# Reshaping a minibinder for an addiction module antidote protein

The target was an addiction module antidote protein from Roseobacteraceae, or possibly one domain of it. Its binding site ran across several helices and onto the loop near its C-terminus.

Target sequence: MRLPNSNDILSIAPDAVGDFIMQHASEKTLSRLVKGLNEDLLEGDETASAMAERALGHLGLMVRG

The starting minibinder, 84 residues long: EKQQLNNIALIFRELGDKFEKDKDKIKERYKEAGEEKKFEKDEKLFKELGAIGKDEKALEKYVKKVSSRGIFSIVASLLEVIDN

Folding the sequences together gives this model.
Amino acid sequence: MRLPNSNDILSIAPDAVGDFIMQHASEKTLSRLVKGLNEDLLEGDETASAMAERALGHLGLMVRG
Amino acid sequence: EKQQLNNIALIFRELGDKFEKDKDKIKERYKEAGEEKKFEKDEKLFKELGAIGKDEKALEKYVKKVSSRGIFSIVASLLEVIDN
Repeated sequence: MRLPNSNDILSIAPDAVGDFIMQHASEKTLSRLVKGLNEDLLEGDETASAMAERALGHLGLMVRG
Repeated sequence: EKQQLNNIALIFRELGDKFEKDKDKIKERYKEAGEEKKFEKDEKLFKELGAIGKDEKALEKYVKKVSSRGIFSIVASLLEVIDN
């Protein structure tokens, strides 16, 4: 199964994100997913970087403040 | 925003739960890398985050004190530990 990208993550309904997190934690793929988002954030173009930031926020890992 | 806090709580609890479940294996891995002192620091962090994830008020305080960059950095590091 292919790892979700930023767009896939942003498409997840807010009430389904918890199940998504637990699924990838169970599969031991959460670290790879977060790594991929970080690569997009740092190395992506302006659009990819913005989408990755939003995806991380959707997961709870990018809380402003 | 409440949903984001709930998601952080899930991740924090997972870090704590997985650490406690695999503690002996994780300790062995640090030992093989010659990083027993780092294990002691990371153990405290796993336990602290796990407890914070179970306490909504503590989580809110934690998120206000720690920047989003700090949270992301800590979580990314600890996820790498438990996913391997």

Every structure and binding outcome here came from computation, not measurement. Each round made one replacement in the parent, meaning the best design so far.

## Round 1: p.Ile11Glu

The predicted effect of p.Ile11Glu was a large decrease in binding. In the binder's first helix, Ile11 had rested against the target's Ile21 and Leu61. The variant could not be placed reliably, but burying a charge among those nonpolar side chains would probably be costly.

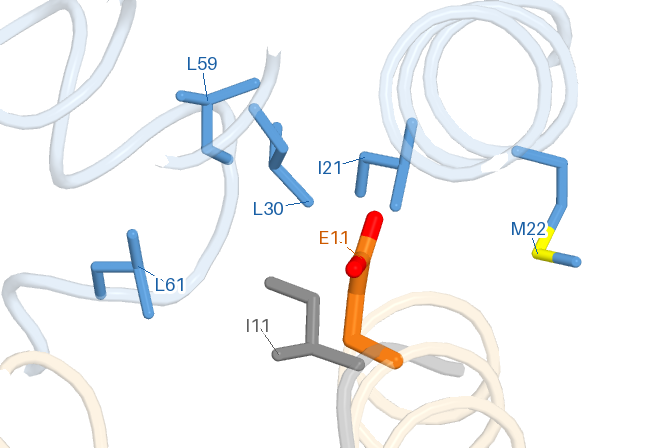
The p.Ile11Glu variant laid onto the parent's pose, with the old side chain gray, the new one orange, and target residues including Ile21 and Leu61 blue. Each close-up shows one of several predicted models, with close polar atoms joined by dashes; the description keeps to bonds found in a majority of the models.

## Round 2: p.Leu79Val

The replacement p.Leu79Val was predicted to be unfavorable for binding. Leu79, in the binder's fourth helix, had met the target's Leu30 and Ser31. Valine is shorter and may have fallen short of them, although the variant's pose was uncertain.

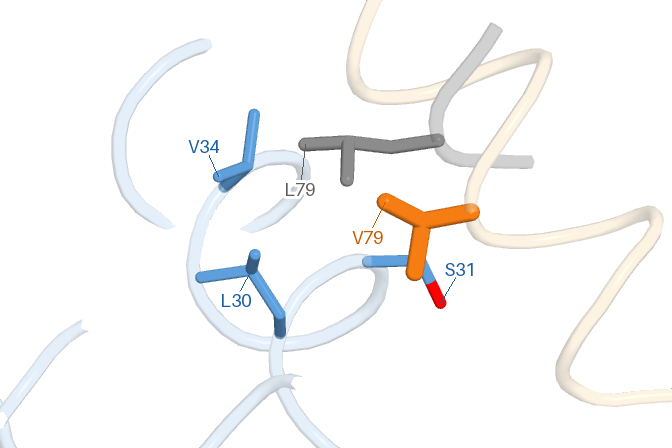
The p.Leu79Val replacement beside target Leu30, Ser31 and Val34.

## Round 3: p.Leu79Ala

Under p.Leu79Ala, modelled binding was worse. Alanine left only a methyl group where leucine had reached target Leu30 and Ser31. No dependable complex emerged, but both truncations suggested that this position needed leucine's reach.

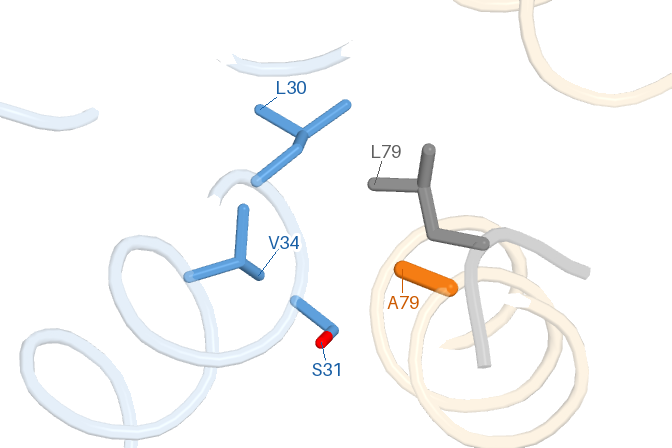
The p.Leu79Ala replacement beside target Leu30, Ser31 and Val34.

## Round 4: p.Glu14Arg

Next came p.Glu14Arg, which lowered predicted affinity relative to the parent. Glu14 in the first helix had lain against target Ala25. A long, positive side chain may have suited that small nonpolar spot poorly, though arginine's own contacts remained unclear.

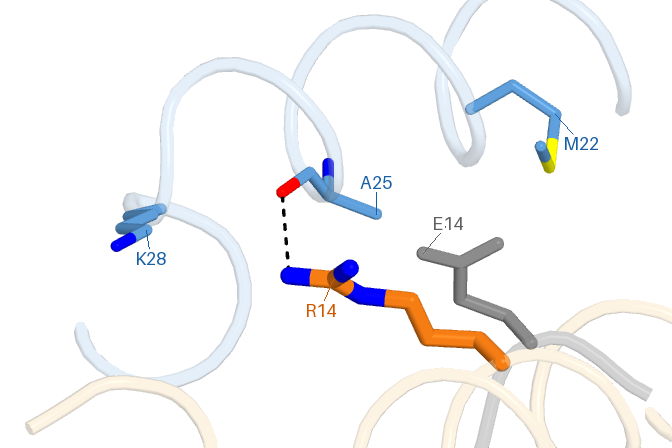
A view of p.Glu14Arg with target Met22, Ala25 and Lys28.

## Round 5: p.Ile82Gln

For p.Ile82Gln, the computed change in binding was a decrease. Ile82 in the fourth helix had only grazed target Lys28, and the variant had no trustworthy pose, so the contacts did not explain the loss.

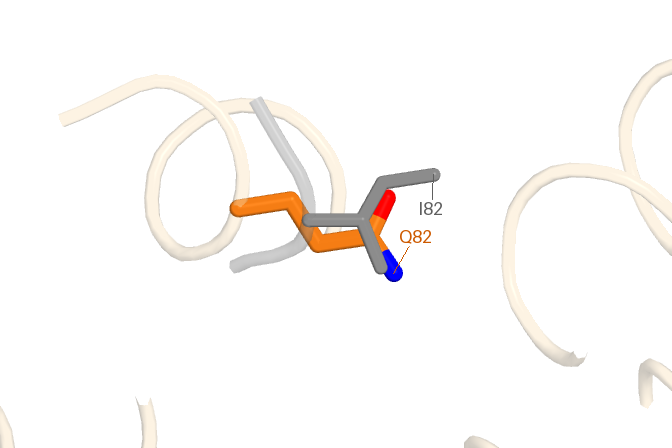
A close-up of p.Ile82Gln, with no target residue near enough to draw.

## Round 6: p.Val75Ile

The prediction for p.Val75Ile was unfavorable for binding. Val75 in the fourth helix had leaned on target Leu61. Isoleucine adds just one carbon, so space may have been tight, but the complex was too uncertain to show a clash.

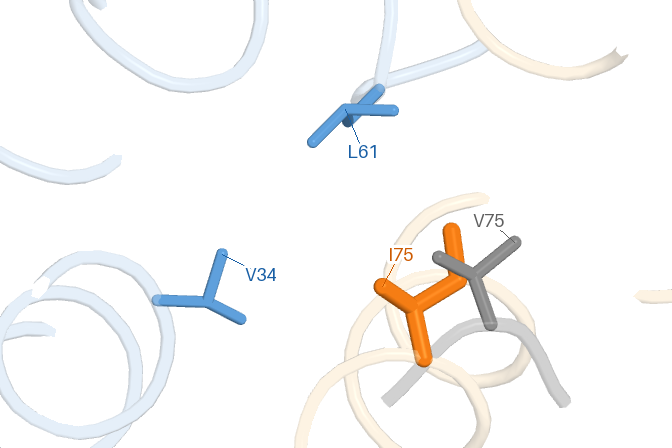
The p.Val75Ile replacement near target Val34 and Leu61.

## Round 7: p.Asn7Leu

With p.Asn7Leu, predicted binding was far worse. Asn7 in the first helix had nestled among target Val17, Ile21 and Leu59 while hydrogen bonding to the backbone of His58. Leucine is similar in size but its side chain cannot form that bond, a plausible reason why no convincing pose appeared.

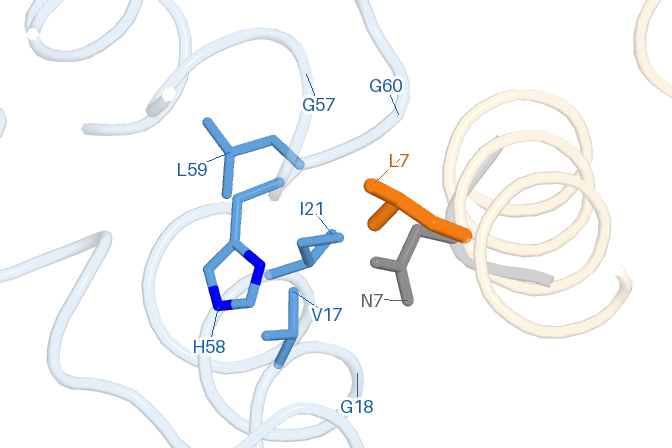
The p.Asn7Leu variant laid onto the parent's pose, among target residues including Val17, Ile21, His58 and Leu59.

## Round 8: p.Leu10Lys

Consider p.Leu10Lys: relative to the parent, it sharply lowered the expected affinity. Leu10 in the first helix had covered target Gly18 and Met22. Lysine's placement was unresolved, but its charge was probably a poor match for this nonpolar patch.

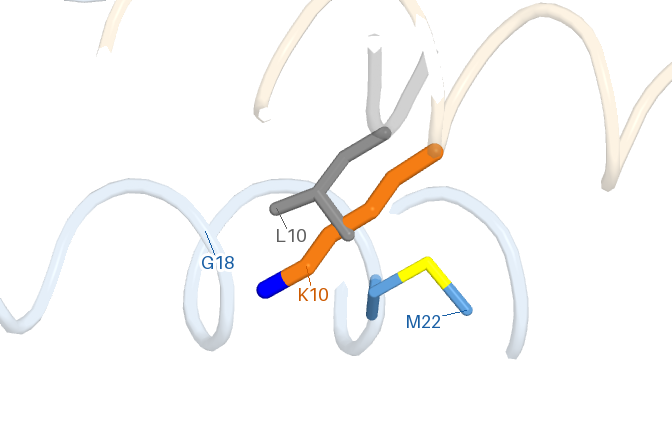
A view of p.Leu10Lys with target Gly18 and Met22.

## Round 9: p.Glu80Ile

The predicted change in binding for p.Glu80Ile was essentially none, and the parent stayed. Glu80 in the fourth helix had formed a salt bridge with target Lys35, whereas isoleucine merely brushed target Ser31. Binder Val63 also lost touch with the target's own Val63. The salt bridge apparently added little, as often happens when water competes for the charges.

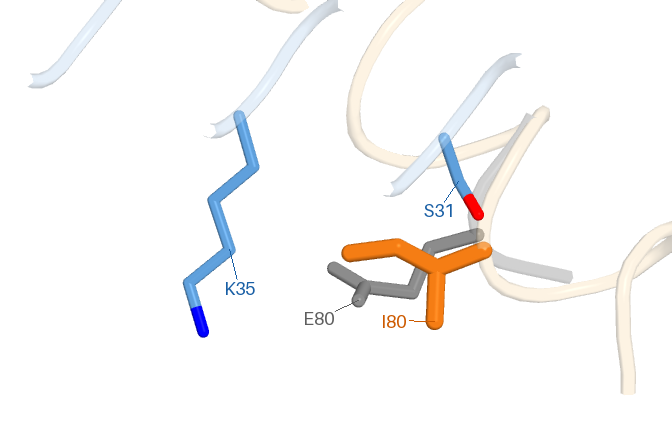
The p.Glu80Ile replacement near target Ser31 and Lys35.

## Round 10: p.Ser68Met

The replacement p.Ser68Met was computed to be strongly unfavorable for binding. Ser68 in the fourth helix had touched target Met62 and hydrogen bonded to the backbone of target Val63. The variant found no reliable arrangement, perhaps because methionine was too long and too nonpolar to sit against this loop.

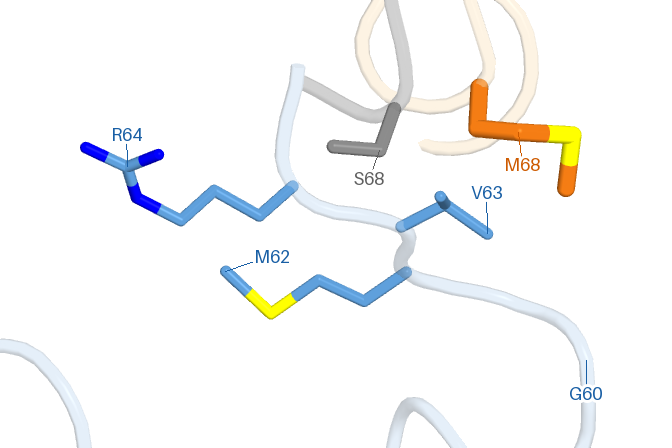
A view of p.Ser68Met with target Gly60, Met62, Val63 and Arg64.

## Round 11: p.Lys18Trp

Under p.Lys18Trp, binding was predicted to be worse. Lys18 in the first helix had made a hydrogen bond to the backbone of target Ala25. A bulky, rigid ring may have been unable to follow lysine's flexible path, though its position could not be established.

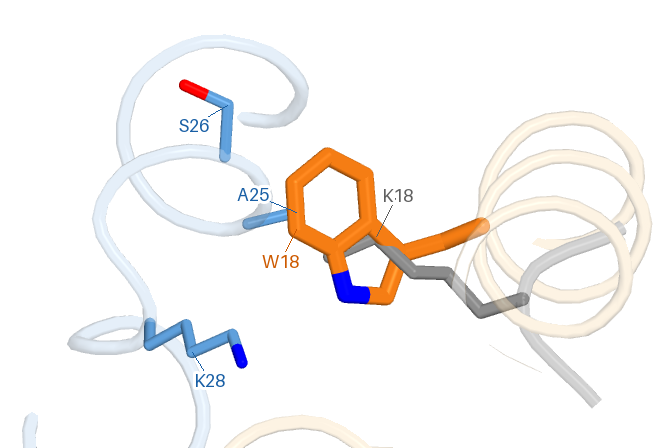
The p.Lys18Trp replacement beside target Ala25, Ser26 and Lys28.

## Round 12: p.Ile11Leu

Then came p.Ile11Leu, which lowered modelled affinity relative to the parent. Leucine kept the size and nonpolar character that had met target Ile21 and Leu61, but moved the branch point. The pose was uncertain; taken with the glutamate result, the loss suggested that shape mattered here as well as polarity.

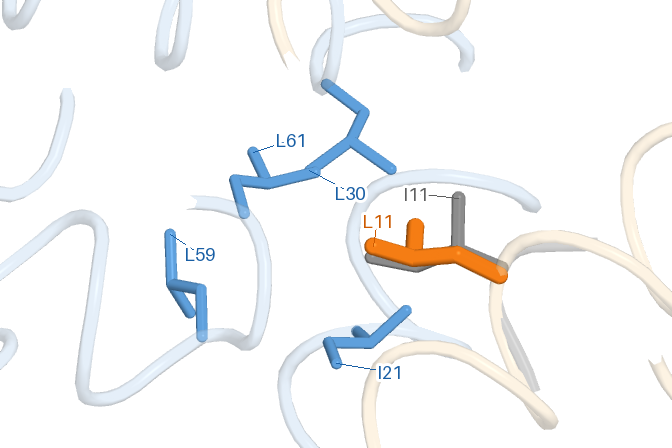
A view of p.Ile11Leu with target Ile21, Leu30, Leu59 and Leu61.

## Round 13: p.Phe72Ile

For p.Phe72Ile, the predicted change in binding was a large increase. Phe72 in the fourth helix had contacted target Val34, Asn38, Leu56 and Leu61. Isoleucine kept only Asn38 and Leu61, while binder Ile8 gained contact with target Leu61. Removing the ring may have let both binder helices settle more comfortably around that leucine. This variant became the parent.

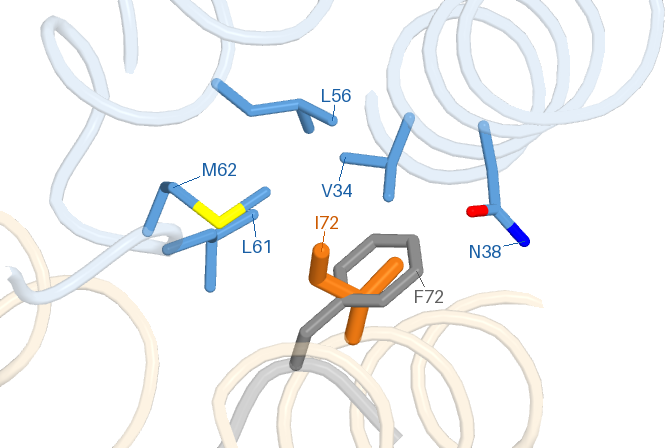
The p.Phe72Ile replacement among target Val34, Asn38, Leu56, Leu61 and Met62.

## Round 14: p.Ser68Asn

The replacement p.Ser68Asn was about neutral for predicted binding and was not kept. Like serine, asparagine touched target Met62 and hydrogen bonded to the backbone of target Val63. Set against methionine, this suggested that the position suited compact polar side chains.

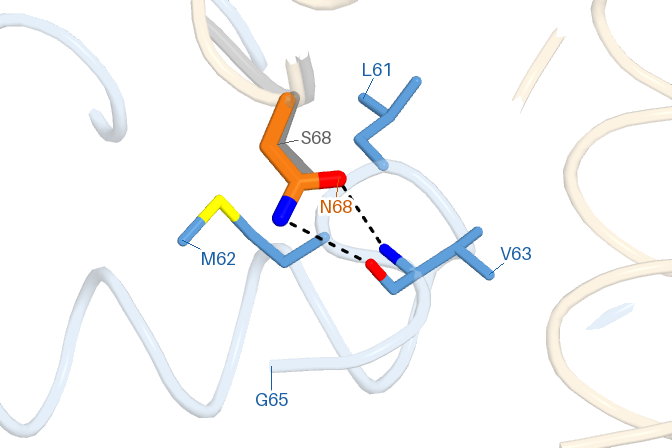
A view of p.Ser68Asn with target Leu61, Met62, Val63 and Gly65.

## Round 15: p.Glu14Ile

With p.Glu14Ile, modelled binding was better, and the replacement was carried forward. Isoleucine preserved the contact with target Ala25. Binder Leu10 now reached target Ile21 and binder Lys18 settled against Ala25, while binder Gln4 let go of target Gly60. This patch seemed to prefer a nonpolar side chain to either glutamate or arginine.

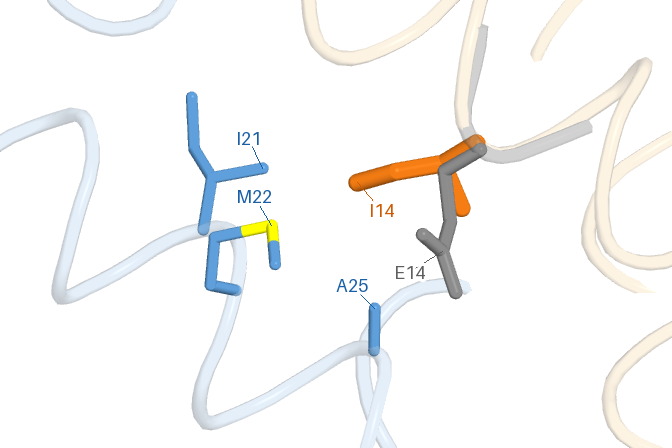
The p.Glu14Ile replacement beside target Ile21, Met22 and Ala25.

## Round 16: p.Ile8Leu

Consider p.Ile8Leu: it raised predicted affinity and gave a new parent. Ile8 in the first helix had touched target Gly60 and Leu61, whereas leucine met only Gly60. Binder Leu5, however, picked up target Val63, so the altered branching may have let the helix sit better against the loop.

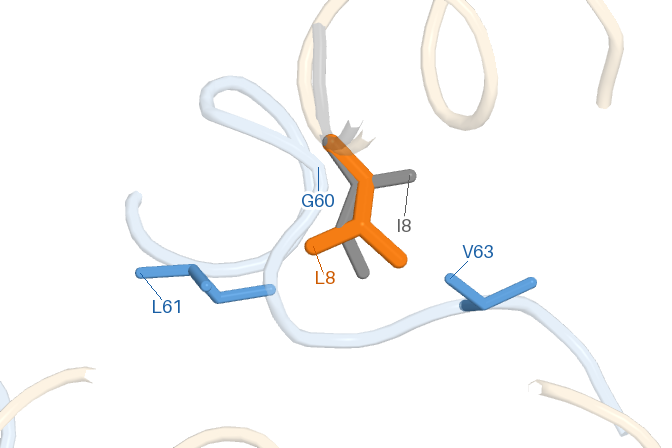
A view of p.Ile8Leu with target Gly60, Leu61 and Val63.

## Round 17: p.Leu10His

The computed effect of p.Leu10His was a decrease in binding. Histidine retained leucine's contacts with target Gly18 and Met22 but lost Ile21. As with lysine, a more polar side chain seemed ill suited to this surface, and leucine stayed.

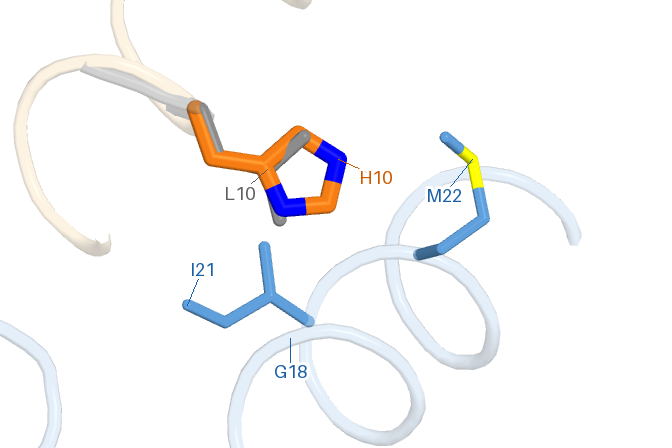
The p.Leu10His replacement near target Gly18, Ile21 and Met22.

## Round 18: p.Glu1Ser

The replacement p.Glu1Ser was predicted to be favorable for binding and was kept. At the binder's N-terminus, neither residue made lasting contact with the target, so the interface offered no explanation.

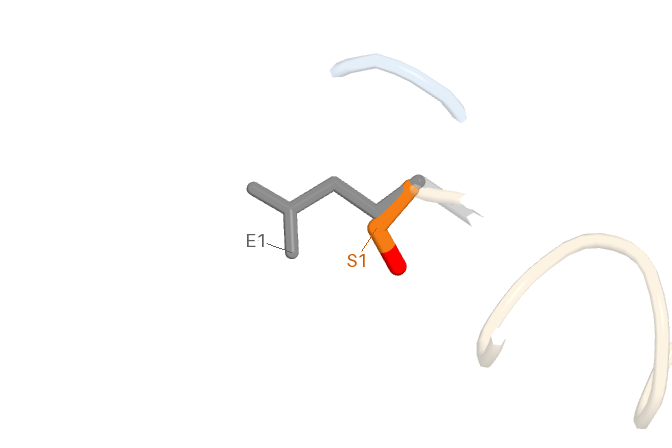
A close-up of p.Glu1Ser, with no target residue near enough to draw.

## Round 19: p.Glu48Lys

Under p.Glu48Lys, predicted binding was essentially unaffected, and the parent stayed. Neither side chain at this position in the binder's second helix steadily engaged the target, which probably made the charge reversal unimportant.

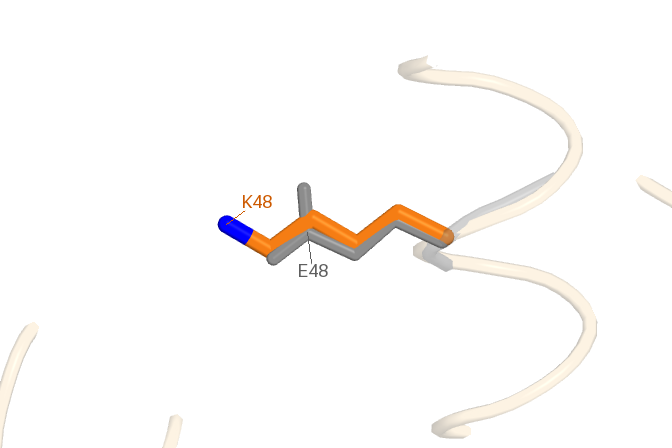
A close-up of p.Glu48Lys, with no target residue close enough to appear.

## The resulting design

The best design came from round 18 and combined p.Phe72Ile, p.Glu14Ile, p.Ile8Leu and p.Glu1Ser. It was predicted to bind far better than the start, with a confidently modelled interface.

Final sequence: SKQQLNNLALIFRILGDKFEKDKDKIKERYKEAGEEKKFEKDEKLFKELGAIGKDEKALEKYVKKVSSRGIISIVASLLEVIDN

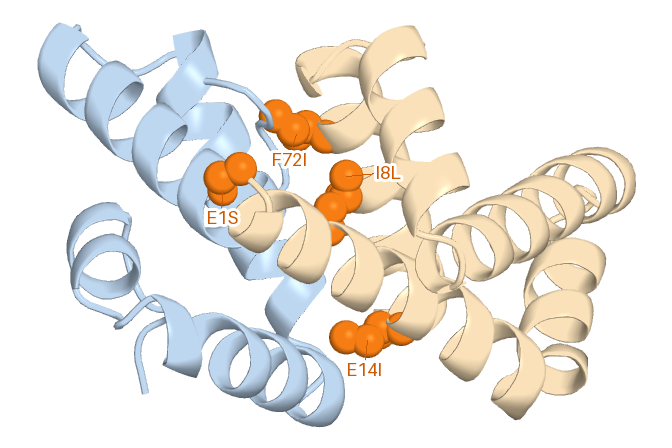
The whole final complex, with the target pale blue, the binder pale orange, and side chains that differ from the start as orange spheres.

## What this target wants from a binder

Along the binder's first helix, the predictions favored a nonpolar face of Leu10, Ile11 and Ile14, covering the target's Gly18, Ile21, Met22 and Ala25. Charged or polar alternatives fared worse, as did leucine at position 11. Leucine was preferred at position 8, over target Gly60, while Asn7 was worth keeping, probably for its hydrogen bond to the target backbone. Binder Gln3 and Gln4 also bonded to that backbone, and Lys18 did better than tryptophan.

On the fourth helix, the predictions favored closely fitted aliphatic side chains: Ile72 and Val75 against target Leu61, and Leu79 reaching target Leu30, Ser31 and Val34. They argued against extra bulk at 72 or 75 and against shortening 79. Position 68 accepted serine or asparagine but not methionine, and Ile82 outperformed glutamine for unclear reasons. Binder Asp83, never varied, hydrogen bonded to target Leu30 and Ser31, whereas the salt bridge from binder Glu80 appeared dispensable. Overall, the predictions favored well-sized nonpolar side chains at the center of the site, with compact polar ones where the target offered its backbone.